# Designing a minibinder against tRNA(adenine(34)) deaminase

Our target is tRNA(adenine(34)) deaminase from Candidatus Babeliales.

Target sequence: MVKGFFVSDDIKNFKFDDFGMKHALKQAGKAFACDEVPIGAVILNKDGKIIARAYNQVEKKHTQLAHAELQVLHKVTKKLERWRLNDCTLYVTLQPCIMCMGALILSRIGRIVYAANSPLFGCNVDKYEWFGIYKDSLPLIEFQEKMNR

Starting binder sequence: DYDKAIDELVEKYGVSDEARRKLKALFNQQRFGSDGKRRNYKVVILFKIIFAFLDKEEAKEFLKEEIARLEKSKANKDKLKVLKFILEELNK

Here is the predicted structure of the unmutated complex.
């Protein structure tokens, strides 16, 4: 296990969370209009700028690999020309499944923020002992629930 | 599970019992898939996301944007009916 995996100090800057999630919601709307499961995702850098965005295209592309999370990871790593994303935050509308959570953890993403839980398919890393091999490298995983107004 | 999502909408935004019944009737009558198949779970997931993150006024603005996007597509008439119905109820 590589000891040097850790969350960047800049990743704890939470002031962009509303902005990031609202853009993920816009992506979910695009998926919905295309007769897809309405999952949208964006990845922001430490400065709050959107590096990439994606929406679910499983039906259009005929593959489970077209989840919003996987597509946005591919776009970000292609754009940055690196795979380690410890200074980035993912905003996703629905709790990632076990497949996408694995990809996110392996990418060293710094934070994962999701808007809604997914009881059937959502991955709670605490319930899977084998994620424990990454426990010192796990991202900050946050459920973003907006206060009632 | 459509019933639970609709009940959560009614509770959070104060939508009437009559609106709840009409919405459930719309769900039973509509074919949400672009291929003509019933894809109700996708609508349920969208409502779940709205309920989890947006307050009433933000939900109205989101619905307006989505309705505008769907109006550009002829294949989304059933989704449009449901979203327009919900927006109308939230404006009461």
């Amino acid at each position: 296990m590589v000891k040097g995996f850790f969350v960047s100090d800049d990743i704890k800057n939470f002031k962009f969370d509303d902005f990031g999630m609202k853009h993920a919601l816009k992506q979910a709307g695009k998926a919905f209009a295309c007769d897809e499961v309405p999952i949208g995702a964006v990845i922001l850098n430490k400065d709050g700028k959107i590096i990439a965005r994606a929406y679910n295209q499983v039906e259009k592309k005929h593959t489970q690999l077209a989840h919003a999370e996987l597509q946005v990871l591919h776009k970000v790593t292609k754009k940055l020309e690196r795979w380690r994303l410890n200074d980035c935050t993912l905003y996703v509308t629905l709790q990632p499944c076990i497949m996408c959570m694995g990809a996110l953890i392996l990418s060293r993403i710094g934070r994962i923020v999701y808007a809604a839980n997914s009881p059937l398919f959502g991955c709670n890393v605490d319930k899977y002992e084998w994620f424990g091999i990454y426990k010192d490298s796990l991202p900050l995983i946050e459920f973003q629930e907006k206060m009632n107004r | 599970d459509y019933d639970k999502a609709i009940d959560e909408l009614v509770e959070k935004y104060g939508v009437s019992d009559e609106a709840r019944r009409k919405l459930k009737a719309l769900f039973n009558q509509q074919r949400f898939g672009s291929d003509g198949k019933r894809r109700n779970y996708k609508v349920v997931i969208l409502f779940k996301i709205i309920f989890a993150f947006l307050d009433k006024e933000e939900a109205k603005e989101f619905l307006k944007e989505e309705i505008a996007r769907l109006e550009k597509s002829k294949a989304n008439k059933d989704k449009l009916k449901v979203l327009k119905f919900i927006l109308e109820e939230l404006n009461k």

Every structure here, and every gain, loss or tie in binding, is a computed estimate rather than a measurement.

## The central helices and their edges

We begin with two mutations in the binder, I49V and E58R, and I'd call the pair a heavy loser for predicted binding. In the starting design, I49 on helix 3 rests against the target's L25 and T93, while E58 on helix 4 forms salt bridges with the target's K22 and R149. The variant can't be placed on the target with any confidence, so we have no new contacts to inspect. Valine shortens a hydrophobic side chain, and arginine puts a positive charge where two others are waiting. Either could hurt, and this trial can't separate them. The starting design remains our baseline, the best so far, on which each trial builds.

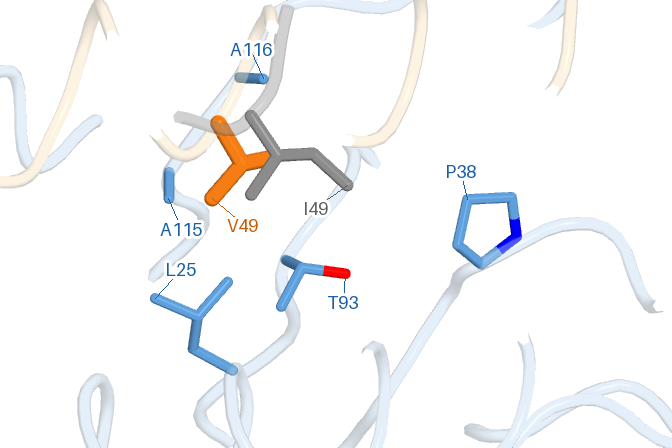
I49V near target residues L25, P38, T93, A115 and A116, with the old side chain in gray, the new one in orange and the target's residues in blue. Throughout, dashed lines are the polar contacts of just the one model drawn; some don't hold up in repeat predictions, and the text doesn't count them.

With S73L in place, predicted binding stays about level. The serine sits in a binder loop and has no lasting contact with the target, and the leucine only grazes the target's A33. A larger hydrophobic side chain presumably gains little with so little surface in reach. We keep the serine.

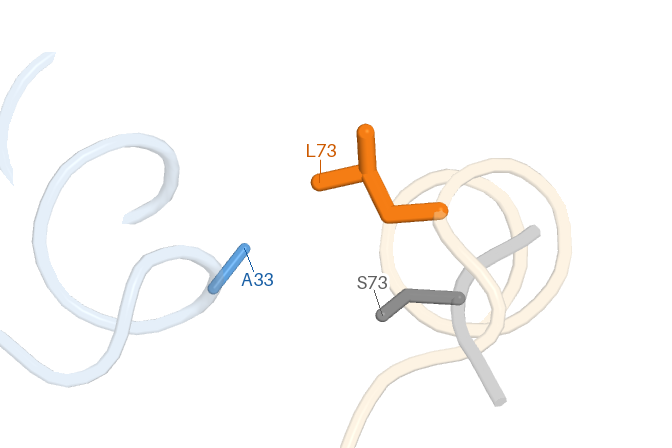
S73L beside the target's A33.

Next comes L46F, and predicted affinity improves. The leucine, on binder helix 3, lies against the target's F32 and P38. Phenylalanine keeps both partners and also reaches the target's G29. Glycine has no side chain, so it leaves room on a helix surface, and my reading is that the broad ring fills that room better. The gain comes even though binder K42 loses its salt bridge to the target's D35. L46F joins the baseline.

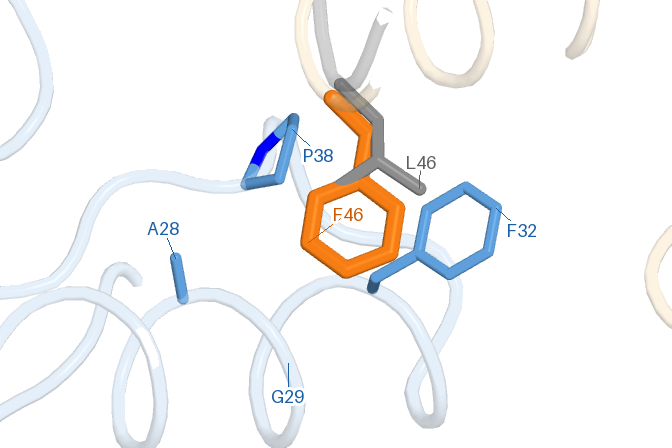
L46F among target residues A28, G29, F32 and P38.

I'd call A5P neutral for predicted binding. This position is in binder helix 1, and neither alanine nor proline makes steady contact with the target. Elsewhere, binder E58 loses its salt bridge to the target's R149, with no evident cost. Proline can disrupt a helix, but it may be tolerated this near the start of the chain. We don't carry it forward.

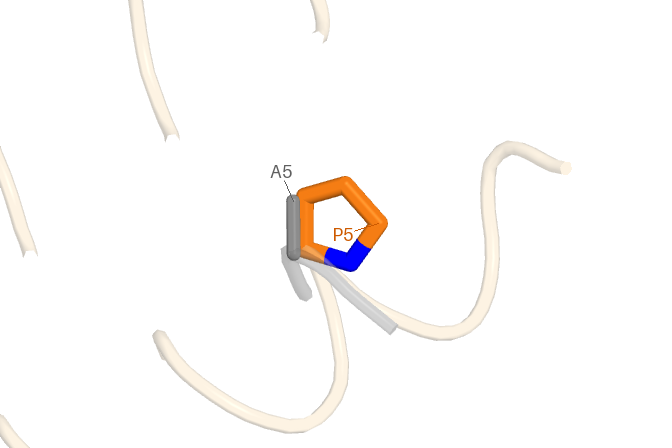
A5P, with no target residue close enough to be drawn.

With E58Q in place, predicted binding falls. Glutamine is close to glutamate in size but has no charge, so the salt bridges to the target's K22 and R149 disappear, and the side chain settles against the target's M147 instead. Binder F53 and L54 also pick up contacts with that methionine, while binder Y41, K48 and I49 lose their respective contacts with the target's V37, A116 and L25. Because this mutation stands alone, it suggests that the negative charge matters, which would also fit the earlier result with arginine. E58 stays.

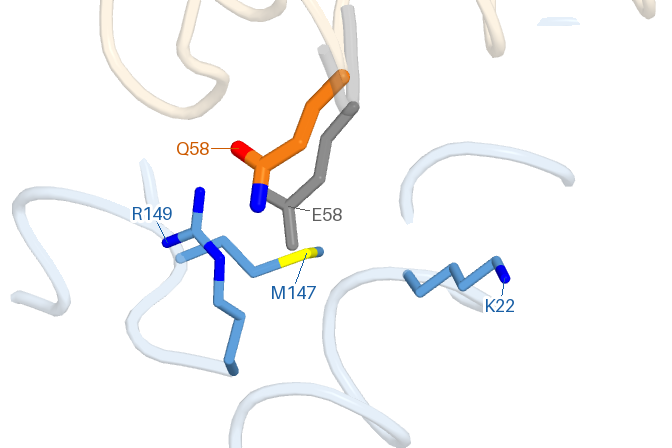
E58Q with the target's K22, M147 and R149.

Now we try D55S with K79R, and predicted affinity worsens. Binder position 55, in the loop after helix 3, just brushes the target's R149 as either aspartate or serine. On binder helix 5, K79 lies against the target's F32 and hydrogen-bonds to its backbone. Arginine does both and adds contact with the target's D35, and binder K42 recovers its salt bridge to that same aspartate. These contacts don't explain the decline, and we can't assign it to either mutation. Both are dropped.

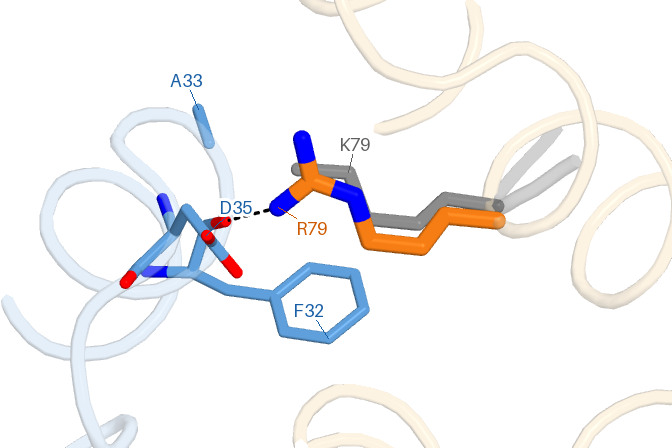
K79R with the target's F32, A33 and D35.

## The face of helix 3

I'd call I49L with F53I a winner for predicted binding. The two positions are a turn apart on binder helix 3. At 49, isoleucine touches the target's L25 and T93, whereas leucine touches P38, T93 and L94. At 53, phenylalanine contacts the target's D18, M21, K22 and Q144 and makes a backbone hydrogen bond to R149. Isoleucine there keeps the target's M21 and K22 and trades the rest for L25 and A115.

Notice that both side chains now have mostly nonpolar partners, which plausibly gives a snugger hydrophobic fit. Binder R69 and K79 also gain hydrogen bonds to the target's backbone, at G29 and A33 respectively. The credit belongs to the pair, and both mutations enter the baseline.

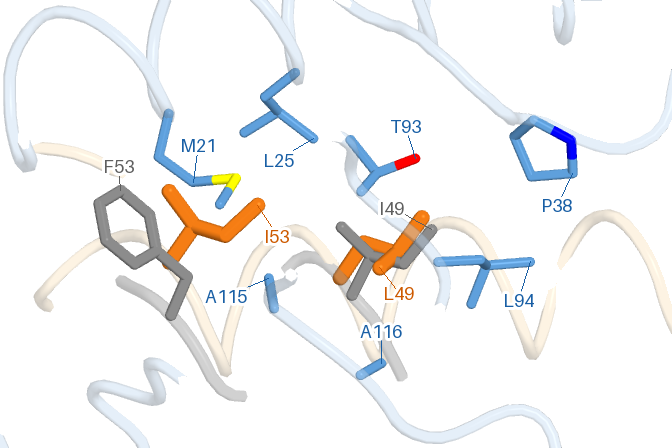
F53I and I49L among target residues M21, L25, P38, T93, L94, A115 and A116.

With K42N in place, predicted binding rises. The lysine, earlier on binder helix 3, stretches along the target's loop at D35, E36 and V37 and hydrogen-bonds to the backbone of D35. The shorter asparagine sits against the target's F32 and P38 instead. Binder R38 takes over the bond to the D35 backbone, and binder L70 gains contact with the target's F32, although binder R69 loses its bond to G29.

You might expect lysine to be ideal beside two acidic residues, but its salt bridge was already missing from the baseline. A compact polar side chain may simply let its neighbours settle in better. We adopt K42N.

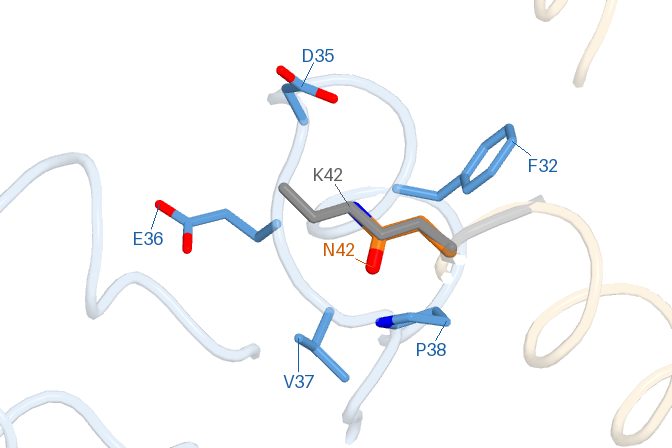
K42N with the target's F32, D35, E36, V37 and P38.

## Around the rim

Our next trial pairs L54W with R69D, and predicted affinity worsens sharply. In the binder loop after helix 3, tryptophan contacts the same target residues as leucine does, K22 and L25, so the extra bulk finds no new partner. On binder helix 4, R69 lightly touches the target's G29 and K30, and aspartate makes no steady contact at all. Binder R38 also loses its bond to the target's D35 backbone. Crowding at 54 or the reversed charge at 69 could be responsible, but the contacts don't settle it. The baseline is unchanged.

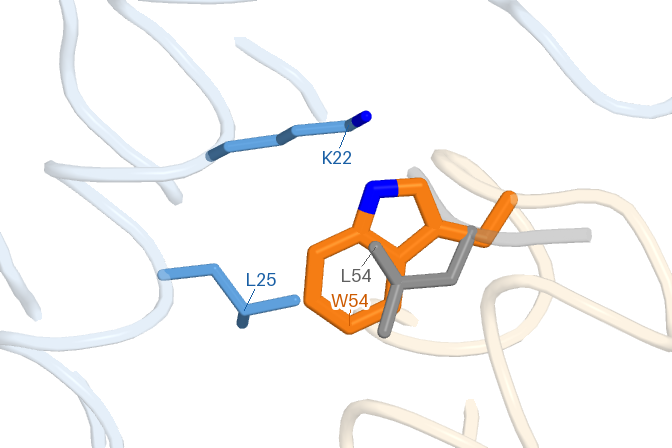
L54W with the target's K22 and L25.

I'd call V43T with R69H a winner for predicted binding. On binder helix 3, threonine has much the same shape as valine and keeps its contact with the target's F32. Histidine at 69 exchanges arginine's light touch on the target's G29 and K30 for an equally light one on A33. Around them, binder R39 meets the target's D35 and binder K79 regains its bond to the A33 backbone, while binder N42 leaves the target's F32 and binder K48 leaves A116. Removing a positive charge near the target's K30 might help, but aspartate removed it too in a pair that fared badly, so the cause remains open. Both mutations go forward.

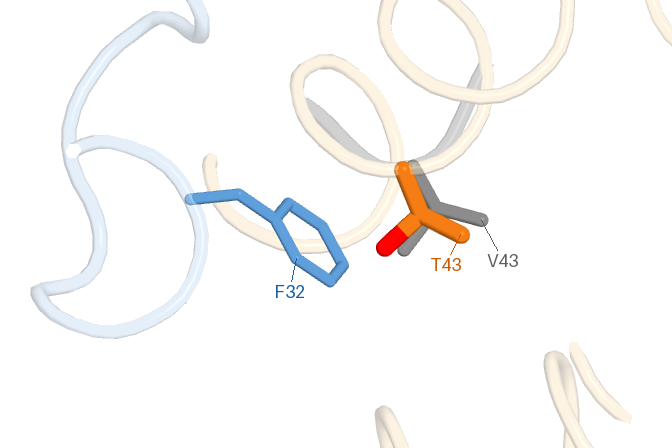
V43T beside the target's F32.

With A52S in place, predicted binding holds roughly steady. The alanine, late in binder helix 3, skims the target's A115, Q144 and N148. With serine, the backbone at this position hydrogen-bonds to the backbone of the target's K146, and binder E58 gains a salt bridge to that lysine. So new polar contacts need not bring a gain, perhaps because at an exposed edge they mostly replace bonds to water. We stay with alanine.

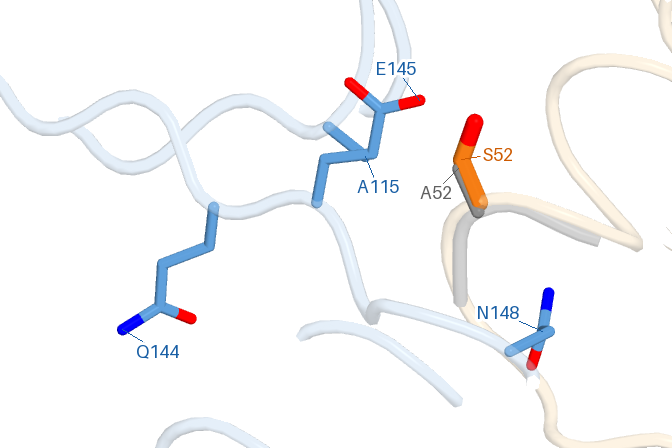
A52S near the target's A115, Q144, E145 and N148.

Then we try E66P, and predicted affinity drops steeply. The glutamate, on binder helix 4, only grazes the target's G29, and proline has no steady contact. The more telling changes lie further along the chain: binder L70 loses the target's F32 and A33, and binder K79 loses its bond to the A33 backbone. Proline can't donate the backbone hydrogen bond that a helix needs, so it probably distorts helix 4 and displaces those residues. We leave it out.

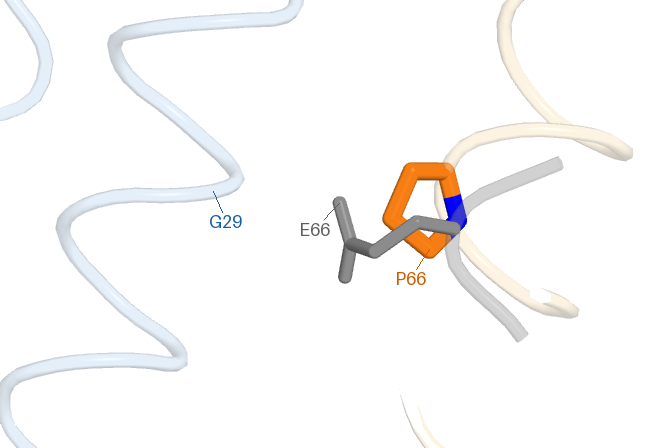
E66P near the target's G29.

At the same position, I'd call E66N neutral for predicted binding. Asparagine brushes the target's G29 just as glutamate does, and although binder L70 loses the target's F32, its contact with A33 survives. The charge at 66 therefore seems dispensable, which supports the idea that proline's trouble lies in the backbone. The baseline keeps E66.

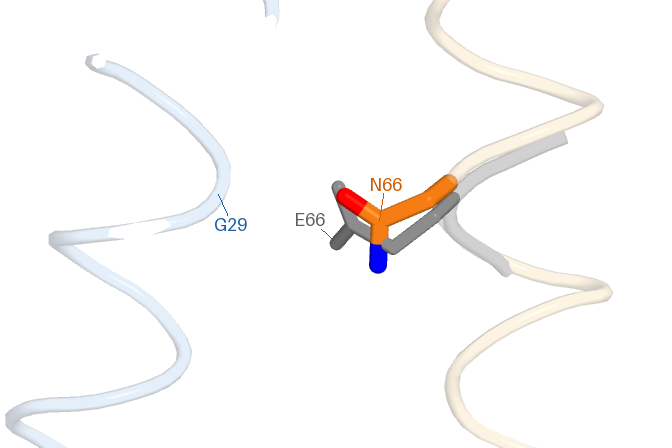
E66N near the target's G29.

## The patches at the target's F32 and K22

With F46H and E58Y in place, predicted binding falls a long way. In the baseline, binder F46 covers the target's G29, F32 and P38, and binder E58 pairs with the target's K22, though it also lies near the like-charged D18. The variant yields no reliable bound arrangement. Histidine brings a smaller, more polar ring to a hydrophobic patch, and tyrosine removes the charge that seemed to matter in E58Q. Both are plausible causes, and we keep neither mutation.

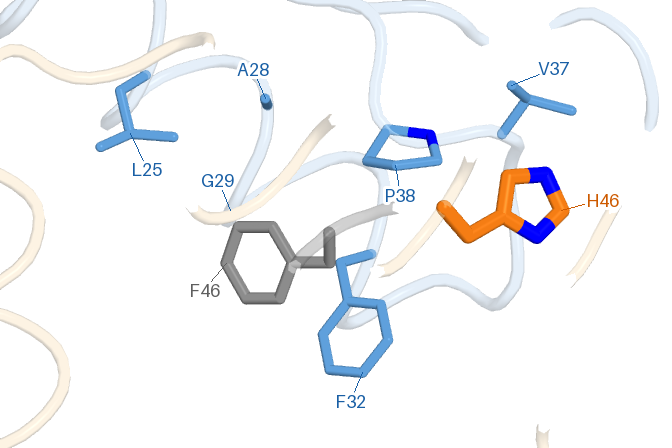
F46H, with the variant laid onto the earlier design's pose, among target residues L25, A28, G29, F32, V37 and P38.

We turn to L83K, and predicted affinity worsens greatly. The leucine, on binder helix 5, rests against the target's F32, and so does the lysine. Binder F46 even adds contacts with the target's L25 and A28, and binder N42 returns to F32, while binder L70 loses F32 and binder R39 loses the target's D35. That reshuffling alone doesn't explain so large a drop. I suspect the cost of placing a charged group in a hydrophobic cluster, where it has to shed water. L83 stays.

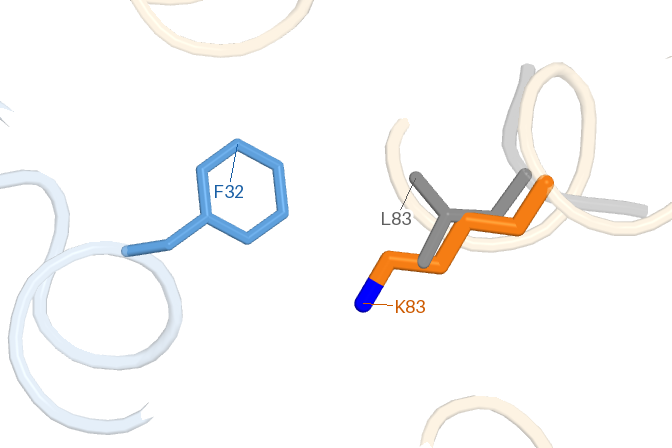
L83K beside the target's F32.

I'd call K48L with L54A a heavy loser for predicted binding. K48, on binder helix 3, has only glancing contact with the target's A116 and N117, and leucine there has none that lasts. Shortening binder L54 to alanine removes its contacts with the target's K22 and L25, and binder L70 slips off the target's F32. A new salt bridge from binder R39 to the target's D35 and a backbone bond from binder A52 to the target's K146 don't compensate. The lost packing at 54 is the natural suspect, though the pair doesn't prove it. Neither mutation is kept.

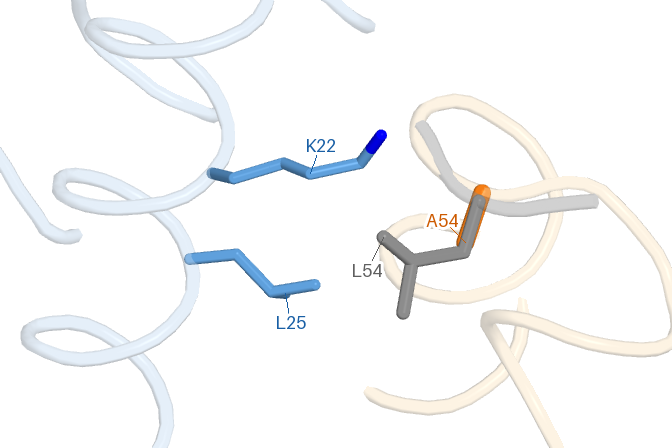
L54A with the target's K22 and L25.

## The interface as a whole

The best design is the baseline we reached with V43T and R69H, which also carries K42N, L46F, I49L and F53I. It is predicted to bind far better than the starting design, and its interface is modelled with confidence.

Final binder sequence: DYDKAIDELVEKYGVSDEARRKLKALFNQQRFGSDGKRRNYNTVIFFKLIFAILDKEEAKEFLKEEIAHLEKSKANKDKLKVLKFILEELNK

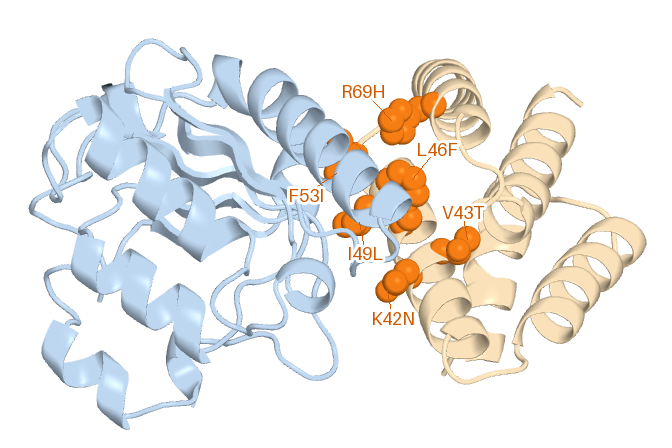
The whole final complex, with the target in pale blue, the binder in pale orange and the side chains that differ from the start as orange spheres.

So what does this target want? The predictions favor a hydrophobic strip along binder helix 3. That means an aromatic ring at 46 over the target's G29, F32 and P38, and aliphatic side chains at 45, 49 and 53 across the target's P38, T93, L94, M21, L25 and A115. Binder L54 and F62 help cover the target's L25, while binder T43, L70, K79 and L83 gather around its F32.

At the edges, the predictions favor a negative charge at binder position 58, facing the target's K22, and asparagine over lysine at 42, where it bonds to the backbone of the target's E36. Binder R38 and K79 supply further backbone hydrogen bonds, and K79 forms a salt bridge with the target's D35.

The clearest things to avoid in the binder are proline within helix 4, lysine at 83 and loss of the charge at 58. Paired mutations also counsel caution, less firmly, about shrinking 49, making 46 polar or changing the size of 54. Extra contacts at rim positions 52 and 73 bring no clear predicted gain, so the fit of the hydrophobic centre and the charge beside it deserve attention first.